The target is a bacterial macrophage migration inhibitory factor (MIF), and the binder is a 113-residue nanobody. Nothing here is measured in the laboratory: structures and binding effects alike are computational predictions.

Target sequence: MPIANCFIKDKHVSQQELQELTERWAEQVNVDIKDICLTFIPNCMQGGQQYDVLVNLYLPSLWDQDNIKQIQKSLLNILKGFFGTEASEIFIMTSIIRSGHVVEDGEIVEW

Starting nanobody sequence: QVQLQESGGGLVQPGGSLRLSCAASGTIFVFARLGWYRQAPGKERELVASIRWDGKAEYAESVEGRFTISRDNVKNTLYLQMNSLKPEDTAMYYCRDEVKKSWGQGTQVTVSS

In silico complex, binder last:
Amino acid sequence: MPIANCFIKDKHVSQQELQELTERWAEQVNVDIKDICLTFIPNCMQGGQQYDVLVNLYLPSLWDQDNIKQIQKSLLNILKGFFGTEASEIFIMTSIIRSGHVVEDGEIVEW
Amino acid sequence: QVQLQESGGGLVQPGGSLRLSCAASGTIFVFARLGWYRQAPGKERELVASIRWDGKAEYAESVEGRFTISRDNVKNTLYLQMNSLKPEDTAMYYCRDEVKKSWGQGTQVTVSS
């Protein structure tokens, strides 16, 4: 972790662009590329409040509030630069995942 | 810049134990994947153990069951507990931040009777 699911209204993004963006984010937050996942879900319809990018971010309960803010700010900055949009057009909602609530490589992950 | 400083090496008899430490600064330690590597004379540097942000560890087959990697996120320190040491474990031991690809200066471990 981190795991970020980004809902994108109307921009095409290549796999190579997504990989490079994820590498930049990983470097900024000092997370190994093998421990981070950025997913782009394109062509999303939105009702109500409109956003260029809407993000569900998942972080482990092991990390404190300052760690969470650091990751959120880094993600905001890379998305803002990548999409060429205003910070107000990016919404990031963070969910905290409890120990034992992840399965990875066929194993329950605990911390 | 990332700074890594190993300590705890020394001379030990076969079957003995040592605990290596690596103090880290200039990095976001709590997020990092960290590793211990070793290099014997005339050999390539090889991975010994790695530890993930959540504490999940992986070991080289040659050390599994004998060595334990751990991390202290309060002290920003990486550890390698080495038990049941063999002459083949003789090497310079290095810690590494896998993201920044930064190395420490190394600490010598010598296992001989």
């Amino acid at each position: 972790m981190p795991i970020a699911n980004c809902f994108i209204k109307d921009k095409h993004v290549s796999q190579q662009e997504l990989q490079e963006l994820t590498e930049r984010w990983a470097e900024q937050v000092n997370v190994d590329i093998k421990d981070i996942c950025l997913t782009f879900i394109p062509n999303c319809m939105q009702g109500g409040q409109q956003y260029d990018v809407l993000v569900n971010l998942y972080l482990p309960s092991l990390w404190d509030q300052d760690n969470i803010k650091q990751i959120q700010k880094s993600l905001l900055n890379i998305l803002k630069g990548f999409f060429g949009t205003e910070a107000s057009e990016i919404f990031i909602m963070t969910s905290i995942i409890r120990s034992g609530h992840v399965v990875e490589d066929g194993e329950i992950v605990e911390w | 810049q990332v700074q890594l400083q190993e300590s705890g090496g020394g001379l030990v008899q076969p079957g003995g134990s040592l605990r290596l430490s690596c103090a880290a600064s200039g990095t976001i330690f709590v997020f990092a994947r960290l590793g211990w590597y070793r290099q014997a004379p005339g050999k390539e540097r090889e991975l010994v153990a790695s530890i993930r942000w959540d504490g999940k560890a992986e070991y080289a087959e040659s050390v599994e069951g004998r060595f334990t990697i751990s991390r202290d996120n309060v002290k920003n320190t990486l550890y390698l507990q080495m038990n049941s040491l063999k002459p083949e474990d003789t090497a310079m031991y290095y810690c590494r931040d896998e993201v920044k690809k930064s190395w420490g200066q190394g600490t010598q471990v010598t296992v001989s009777s």

Numbering runs sequentially along each chain and follows no antibody scheme. The site on MIF includes helical residues such as Glu27, Val29, Asn67 and Ile71, with Asn30, Val31, Asp32, Lys34, Asp35, Trp63, Glu104, Val109 and Trp111 in loops. In the starting design, the nanobody's CDR1 lies against MIF Val29 to Asp35 and Trp63, CDR2 reaches Asp35, Glu104 and Trp111, and CDR3 meets Glu27 and Asn30 to Asp32. Each mutant carries one change to the binder and is compared with the best design so far.

Adding p.Phe31Thr to the binder should make binding tighter, according to the prediction. In CDR1, phenylalanine rests against MIF Val29, Val31, Trp63, Asn67 and Ile71. Threonine keeps only the Val31 and Trp63 packing, but hydrogen-bonds to the target backbone at Val29 and Asn30. The neighboring binder Val30 gains a backbone hydrogen bond to MIF Trp63 and a contact with Asn67. A compact polar side chain appears to seat the loop better, and the change is carried forward.

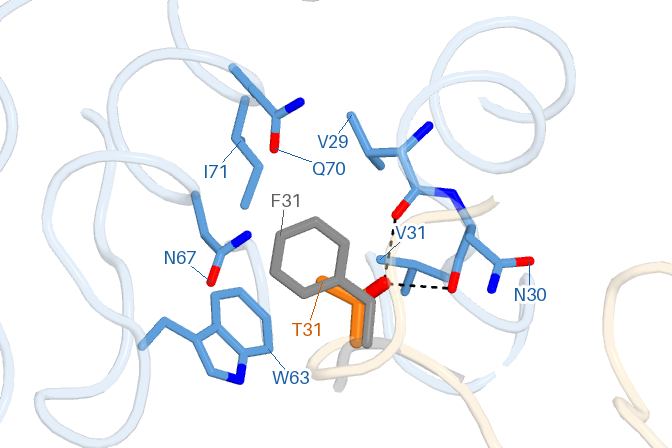
Close-up of p.Phe31Thr, with the old side chain in gray, the new one in orange and target residues, including Val29, Asn30, Val31 and Trp63, in blue. Throughout, dashed lines are the polar contacts of just the one model drawn; the text counts only contacts that most of the models share.

The p.Arg52Phe mutant is predicted to bind far less strongly. In CDR2, arginine lies against MIF Asp35 and forms salt bridges with both Asp35 and Glu104. With phenylalanine, the binder cannot be placed reliably on the target. An uncharged ring offers these carboxylates no counter-charge, which is the likely cause.

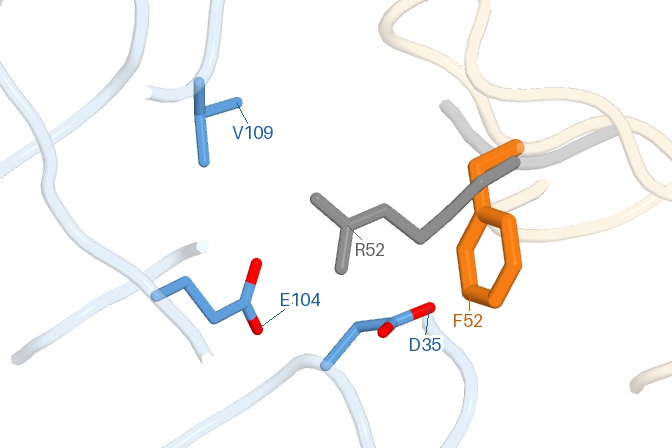
The p.Arg52Phe mutant laid onto the earlier design's pose, with MIF Asp35, Glu104 and Val109.

The p.Thr31Leu mutant shows greatly reduced predicted binding. Threonine combines hydrogen bonds to the MIF backbone with packing against Val31 and Trp63, whereas the leucine mutant yields no dependable model of the complex. Leucine is bulkier and wholly nonpolar, so it presumably cannot reproduce that combination.

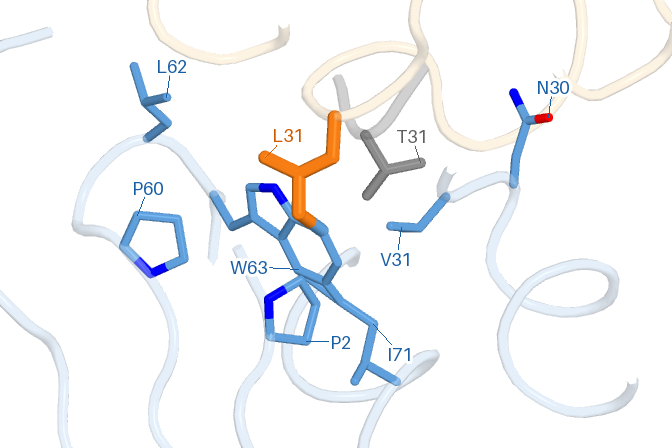
Close-up of p.Thr31Leu with MIF Asn30, Val31, Trp63 and Ile71.

With p.Ala32Asn, the binder's modelled hold on the target is much looser. Either side chain at this CDR1 position only grazes MIF Asn30, and the losses occur elsewhere. Binder Val30 gives up its hydrogen bond to MIF Trp63 and its contact with Asn67, and binder Asp97 loses its bond to MIF Asn30. Alanine may therefore matter mainly for the shape of the loop.

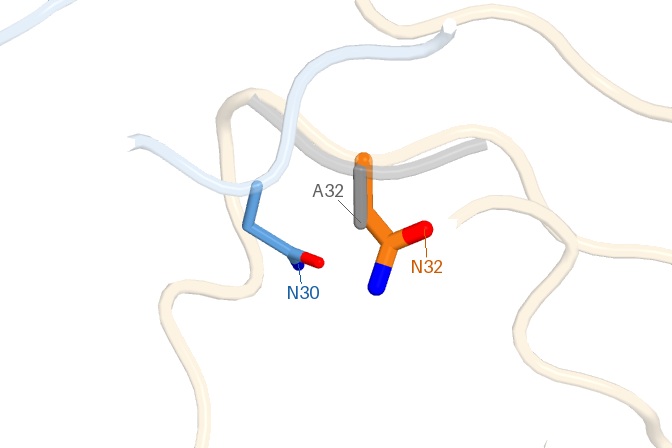
Close-up of p.Ala32Asn with MIF Asn30.

The p.Thr27Asn mutant is predicted to be affinity-reducing. This CDR1 threonine hydrogen-bonds to MIF Asn30, while asparagine simply rests against it. An amide can also form hydrogen bonds, but its reach and geometry seem less suited to this partner than those of the hydroxyl.

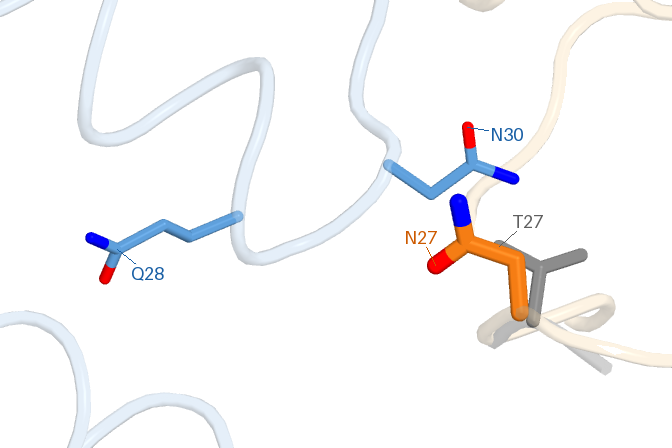
Close-up of p.Thr27Asn with MIF Gln28 and Asn30.

Adding p.Asp97Tyr is expected to make little difference to binding. In CDR3, aspartate hydrogen-bonds to MIF Asn30, which tyrosine scarcely reaches, and binder Thr27 also loses its bond to that residue. In exchange, binder Arg33 gains packing against MIF Lys34 and binder Val99 against MIF Ala26. The gains may offset the losses, and the best design so far keeps Asp97.

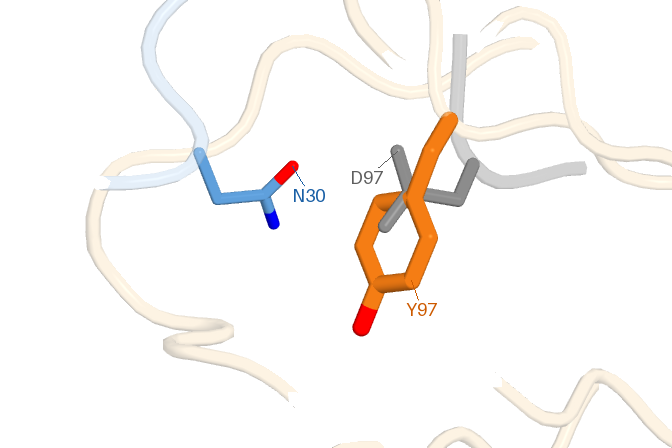
Close-up of p.Asp97Tyr with MIF Asn30.

The p.Asp54Glu mutant is predicted to bind more strongly. Both acidic residues lie against MIF Val109 and Trp111 from CDR2. Elsewhere, binder Arg33 is no longer close to the similarly charged MIF Lys34, and binder Arg52 loses its packing against Asp35 while keeping its salt bridges. The extra methylene may fit the nonpolar surface better, although the contacts do not settle the reason. Glu54 joins Thr31 in the best design so far.

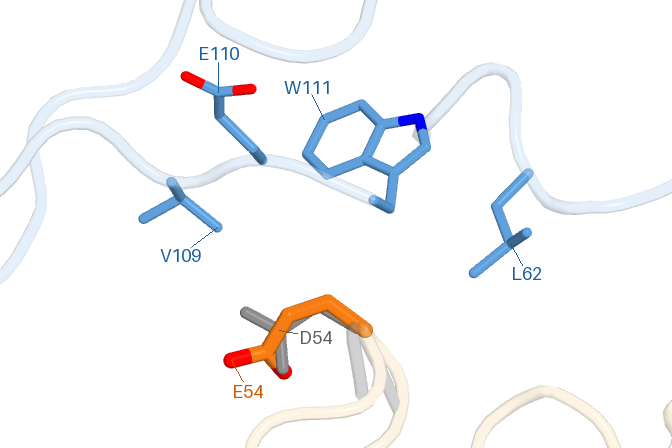
Close-up of p.Asp54Glu with MIF Leu62, Val109, Glu110 and Trp111.

The p.Glu54Tyr mutant shows reduced binding in the prediction. Tyrosine touches the same MIF residues as glutamate, Val109 and Trp111, so the contacts do not explain the decline. An aromatic ring might seem a natural partner for this patch, but it brings no benefit over the flexible acid, and Glu54 stays.

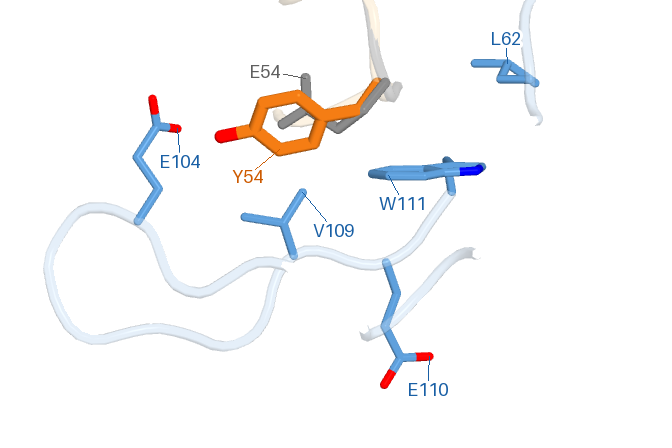
Close-up of p.Glu54Tyr with MIF Glu104, Val109 and Trp111.

The change p.Thr31Ser leaves the predicted hold on MIF far looser. Serine retains a hydroxyl that could in principle bond to the target backbone at Val29 and Asn30, yet the binder's position becomes uncertain. A hydroxyl alone thus appears insufficient. Threonine's methyl group may both orient it and supply the packing against MIF Val31 and Trp63.

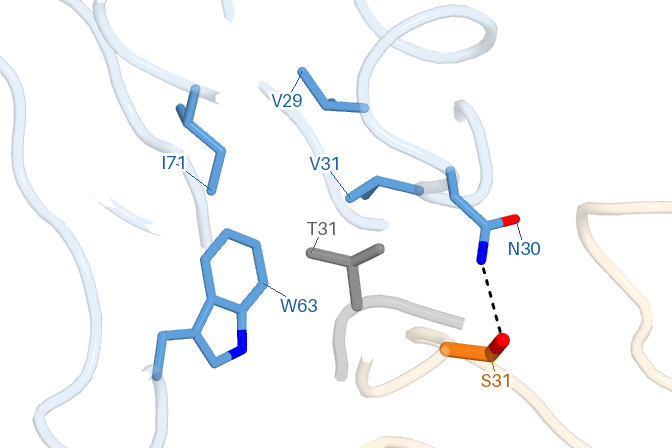
Close-up of p.Thr31Ser with MIF Val29, Asn30, Val31 and Trp63.

The prediction classes p.Val30Ile as affinity-reducing. Isoleucine preserves valine's packing against MIF Trp63 and Asn67, but the backbone hydrogen bond to Trp63 disappears. Binder Trp53 picks up a contact with MIF Leu62, and binder Arg33 again lies near the positive MIF Lys34. The larger side chain may hold the CDR1 backbone away from its bonding partner.

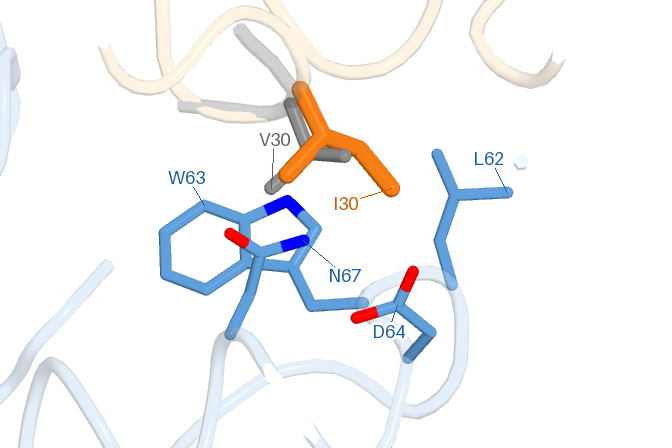
Close-up of p.Val30Ile with MIF Leu62, Trp63 and Asn67.

Adding p.Thr31Val is expected to make binding much weaker. Valine has nearly the shape of threonine and still meets MIF Val31 and Trp63, but cannot hydrogen-bond to the target backbone. Binder Ile28 and Val30 also lose their backbone bonds, to MIF Asn30 and Trp63 respectively, and Val30 leaves Asn67. New packing by binder Arg33, Trp53 and Lys100 does not compensate. Together with the serine result, this suggests that the position needs both hydroxyl and methyl.

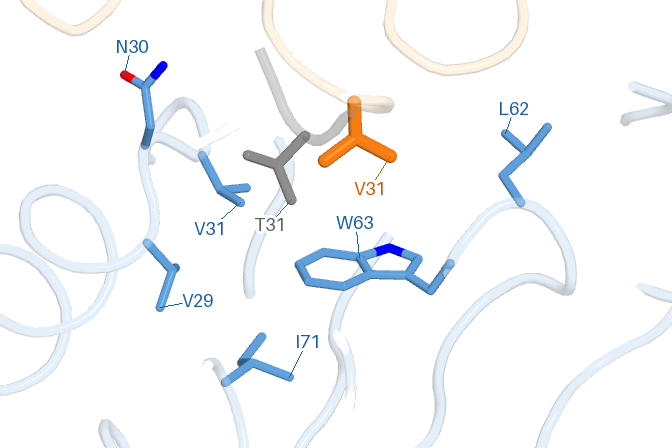
Close-up of p.Thr31Val with MIF Val29, Asn30, Val31 and Trp63.

The p.Ala32Gly mutant is expected to bind far less strongly. Like alanine, glycine makes only marginal contact with MIF Asn30, and the one other difference is that binder Arg33 sits near MIF Lys34. These contacts hardly account for so large an effect. Since a larger and a smaller residue both fare badly, alanine may support the loop's conformation, with glycine leaving it too flexible.

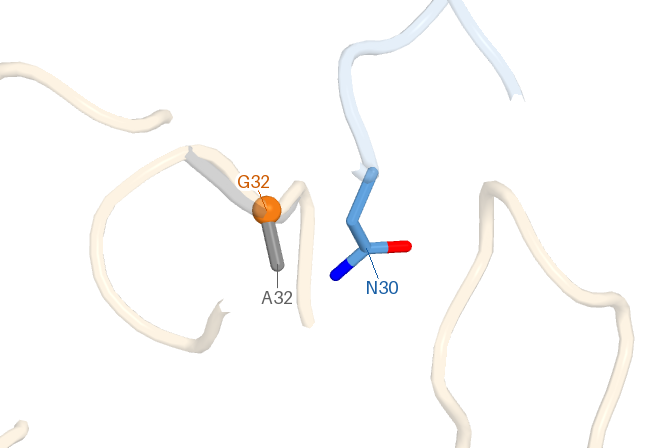
Close-up of p.Ala32Gly with MIF Asn30.

The p.Arg52Asn mutant shows sharply reduced computed binding. In place of the arginine complex, with its salt bridges to MIF Asp35 and Glu104, there is no trustworthy binding arrangement. Asparagine is polar but short and neutral, so polarity alone seems unable to satisfy this acidic pair.

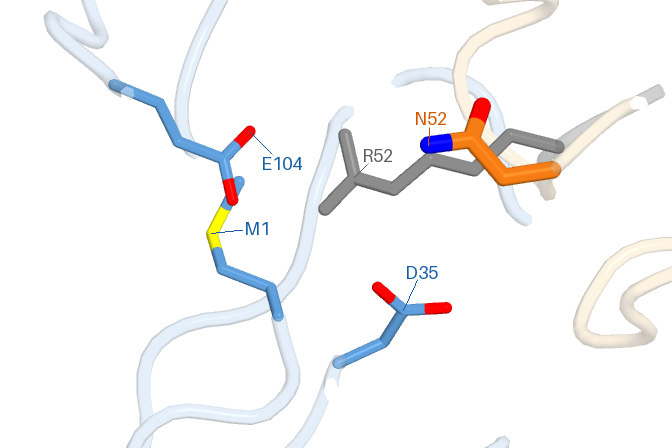
Close-up of p.Arg52Asn with MIF Met1, Asp35 and Glu104.

With p.Arg52His, the modelled grip on the target is much looser. Histidine touches MIF Asp35 and hydrogen-bonds to it, but both salt bridges are gone, and binder Trp53 loses its own contact with Asp35. Being shorter than arginine and mostly uncharged at neutral pH, histidine apparently cannot engage both carboxylates.

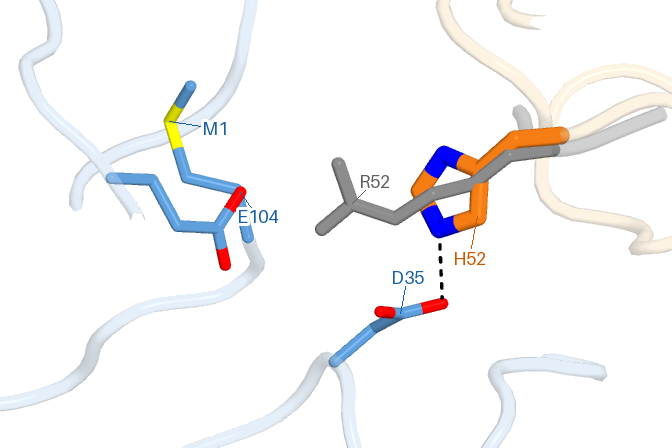
Close-up of p.Arg52His with MIF Met1, Asp35 and Glu104.

The p.Val30Ala mutant is predicted to be affinity-enhancing. Alanine gives up valine's contact with MIF Asn67 but keeps both the packing and the backbone hydrogen bond with Trp63. Binder Arg33 comes close to MIF Lys34, a like-charge pairing that is evidently tolerable here. The order of alanine, valine and isoleucine suggests that less bulk lets the loop settle against the tryptophan. Ala30 is carried forward with Thr31 and Glu54.

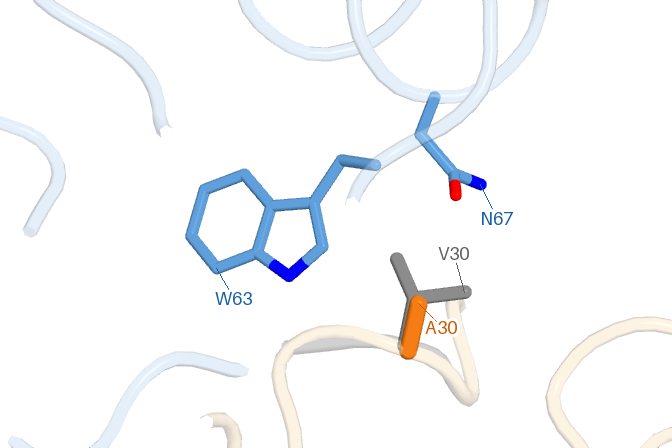
Close-up of p.Val30Ala with MIF Trp63 and Asn67.

Adding p.Arg52Ser should, by the prediction, make binding far weaker. The serine mutant has no well-defined position on the target, and its small, neutral side chain cannot replace the salt bridges to MIF Asp35 and Glu104. As with phenylalanine, asparagine and histidine, the missing feature seems to be a positive charge with long reach.

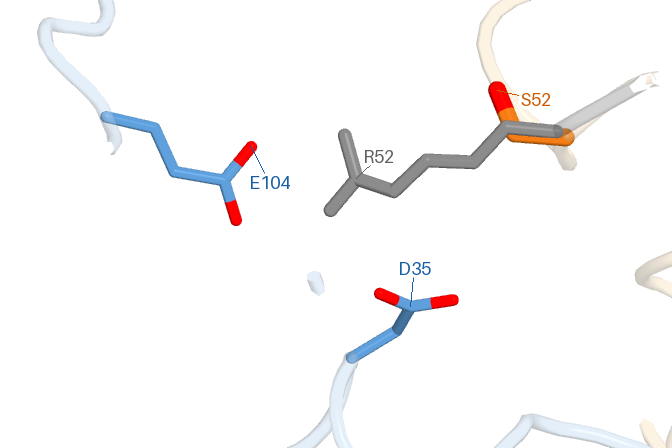
The p.Arg52Ser mutant laid onto the earlier design's pose, with MIF Asp35 and Glu104.

The p.Thr31Asn mutant is predicted to bind much less strongly. Asparagine keeps the hydrogen bond to the MIF Val29 backbone and the packing against Val31 and Trp63, but trades the bond to Asn30 for one to Asn67. Binder Ala30 loses both its bond and its packing with MIF Trp63, and binder Thr27 its packing with Asn30, while binder Arg33 gains contact with MIF Asp32. The amide appears to find partners at the expense of the surrounding loop.

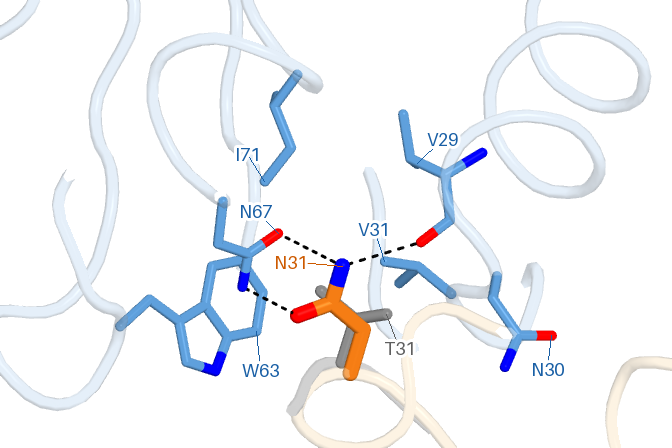
Close-up of p.Thr31Asn with MIF Val29, Asn30, Trp63 and Asn67.

The p.Thr31Phe mutant, which restores the starting residue, shows greatly reduced predicted binding. The ring regains its broad contact with MIF Val29, Val31, Trp63, Asn67 and Ile71, but threonine's hydrogen bonds are lost. The neighbors respond as they do to asparagine: binder Ala30 parts from MIF Trp63, Thr27 loses packing with Asn30, and Arg33 gains it with Asp32. Wider hydrophobic contact seems a poor substitute for a well-seated loop.

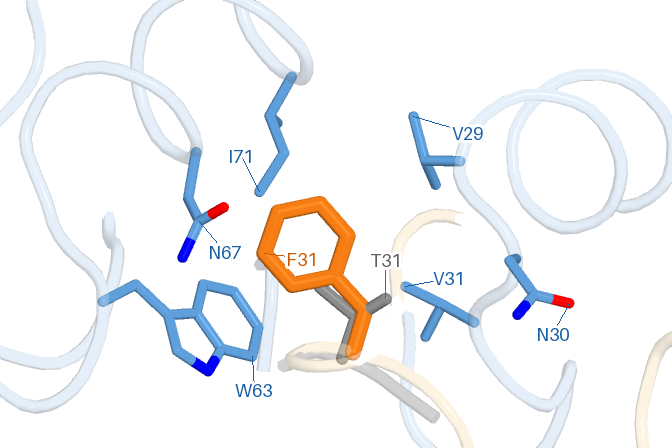
Close-up of p.Thr31Phe with MIF Val29, Val31, Trp63, Asn67 and Ile71.

The best design overall combines p.Val30Ala, p.Phe31Thr and p.Asp54Glu. Its predicted binding is far better than that of the starting nanobody, and its interface is modelled with confidence.

Final nanobody sequence: QVQLQESGGGLVQPGGSLRLSCAASGTIFATARLGWYRQAPGKERELVASIRWEGKAEYAESVEGRFTISRDNVKNTLYLQMNSLKPEDTAMYYCRDEVKKSWGQGTQVTVSS

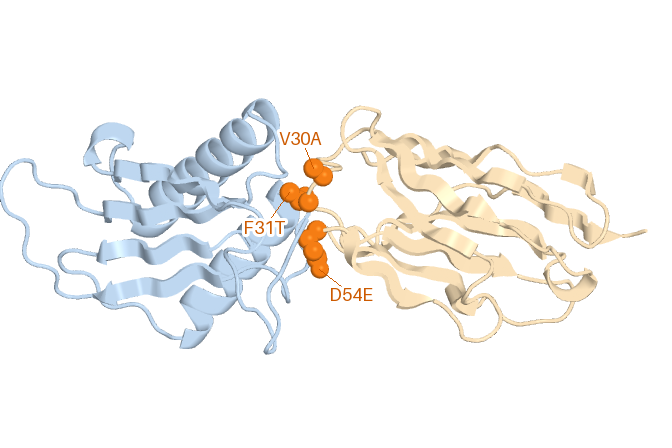
The whole final complex, with MIF in pale blue, the nanobody in pale orange and the side chains that differ from the start as orange spheres.

For this site, the predictions favor a compact CDR1 and a positively charged anchor in CDR2. Binder position 31 does best with threonine, which bonds to the MIF backbone at Val29 and Asn30 while fitting against Val31 and Trp63. Position 52 does best with arginine, bridging MIF Asp35 and Glu104. Alanine is preferred at position 30, beside MIF Trp63, and at position 32, where it hardly touches the target. Threonine at 27 supplies a hydrogen bond to MIF Asn30, and glutamate at 54 suits the Val109 and Trp111 patch better than aspartate or tyrosine. Position 97 accepts either aspartate or tyrosine.

The modelled interface also rests on binder Trp53, set among MIF Met1, Asp35, Pro60, Trp63 and Trp111, and on salt bridges from binder Arg33 to MIF Asp32 and Asp35 and from binder Lys100 to MIF Glu27, though none of these positions is varied here. The predictions argue against removing the charge at 52, adding bulk at 30, moving away from alanine at 32, or replacing Thr31, even with such close relatives as serine and valine.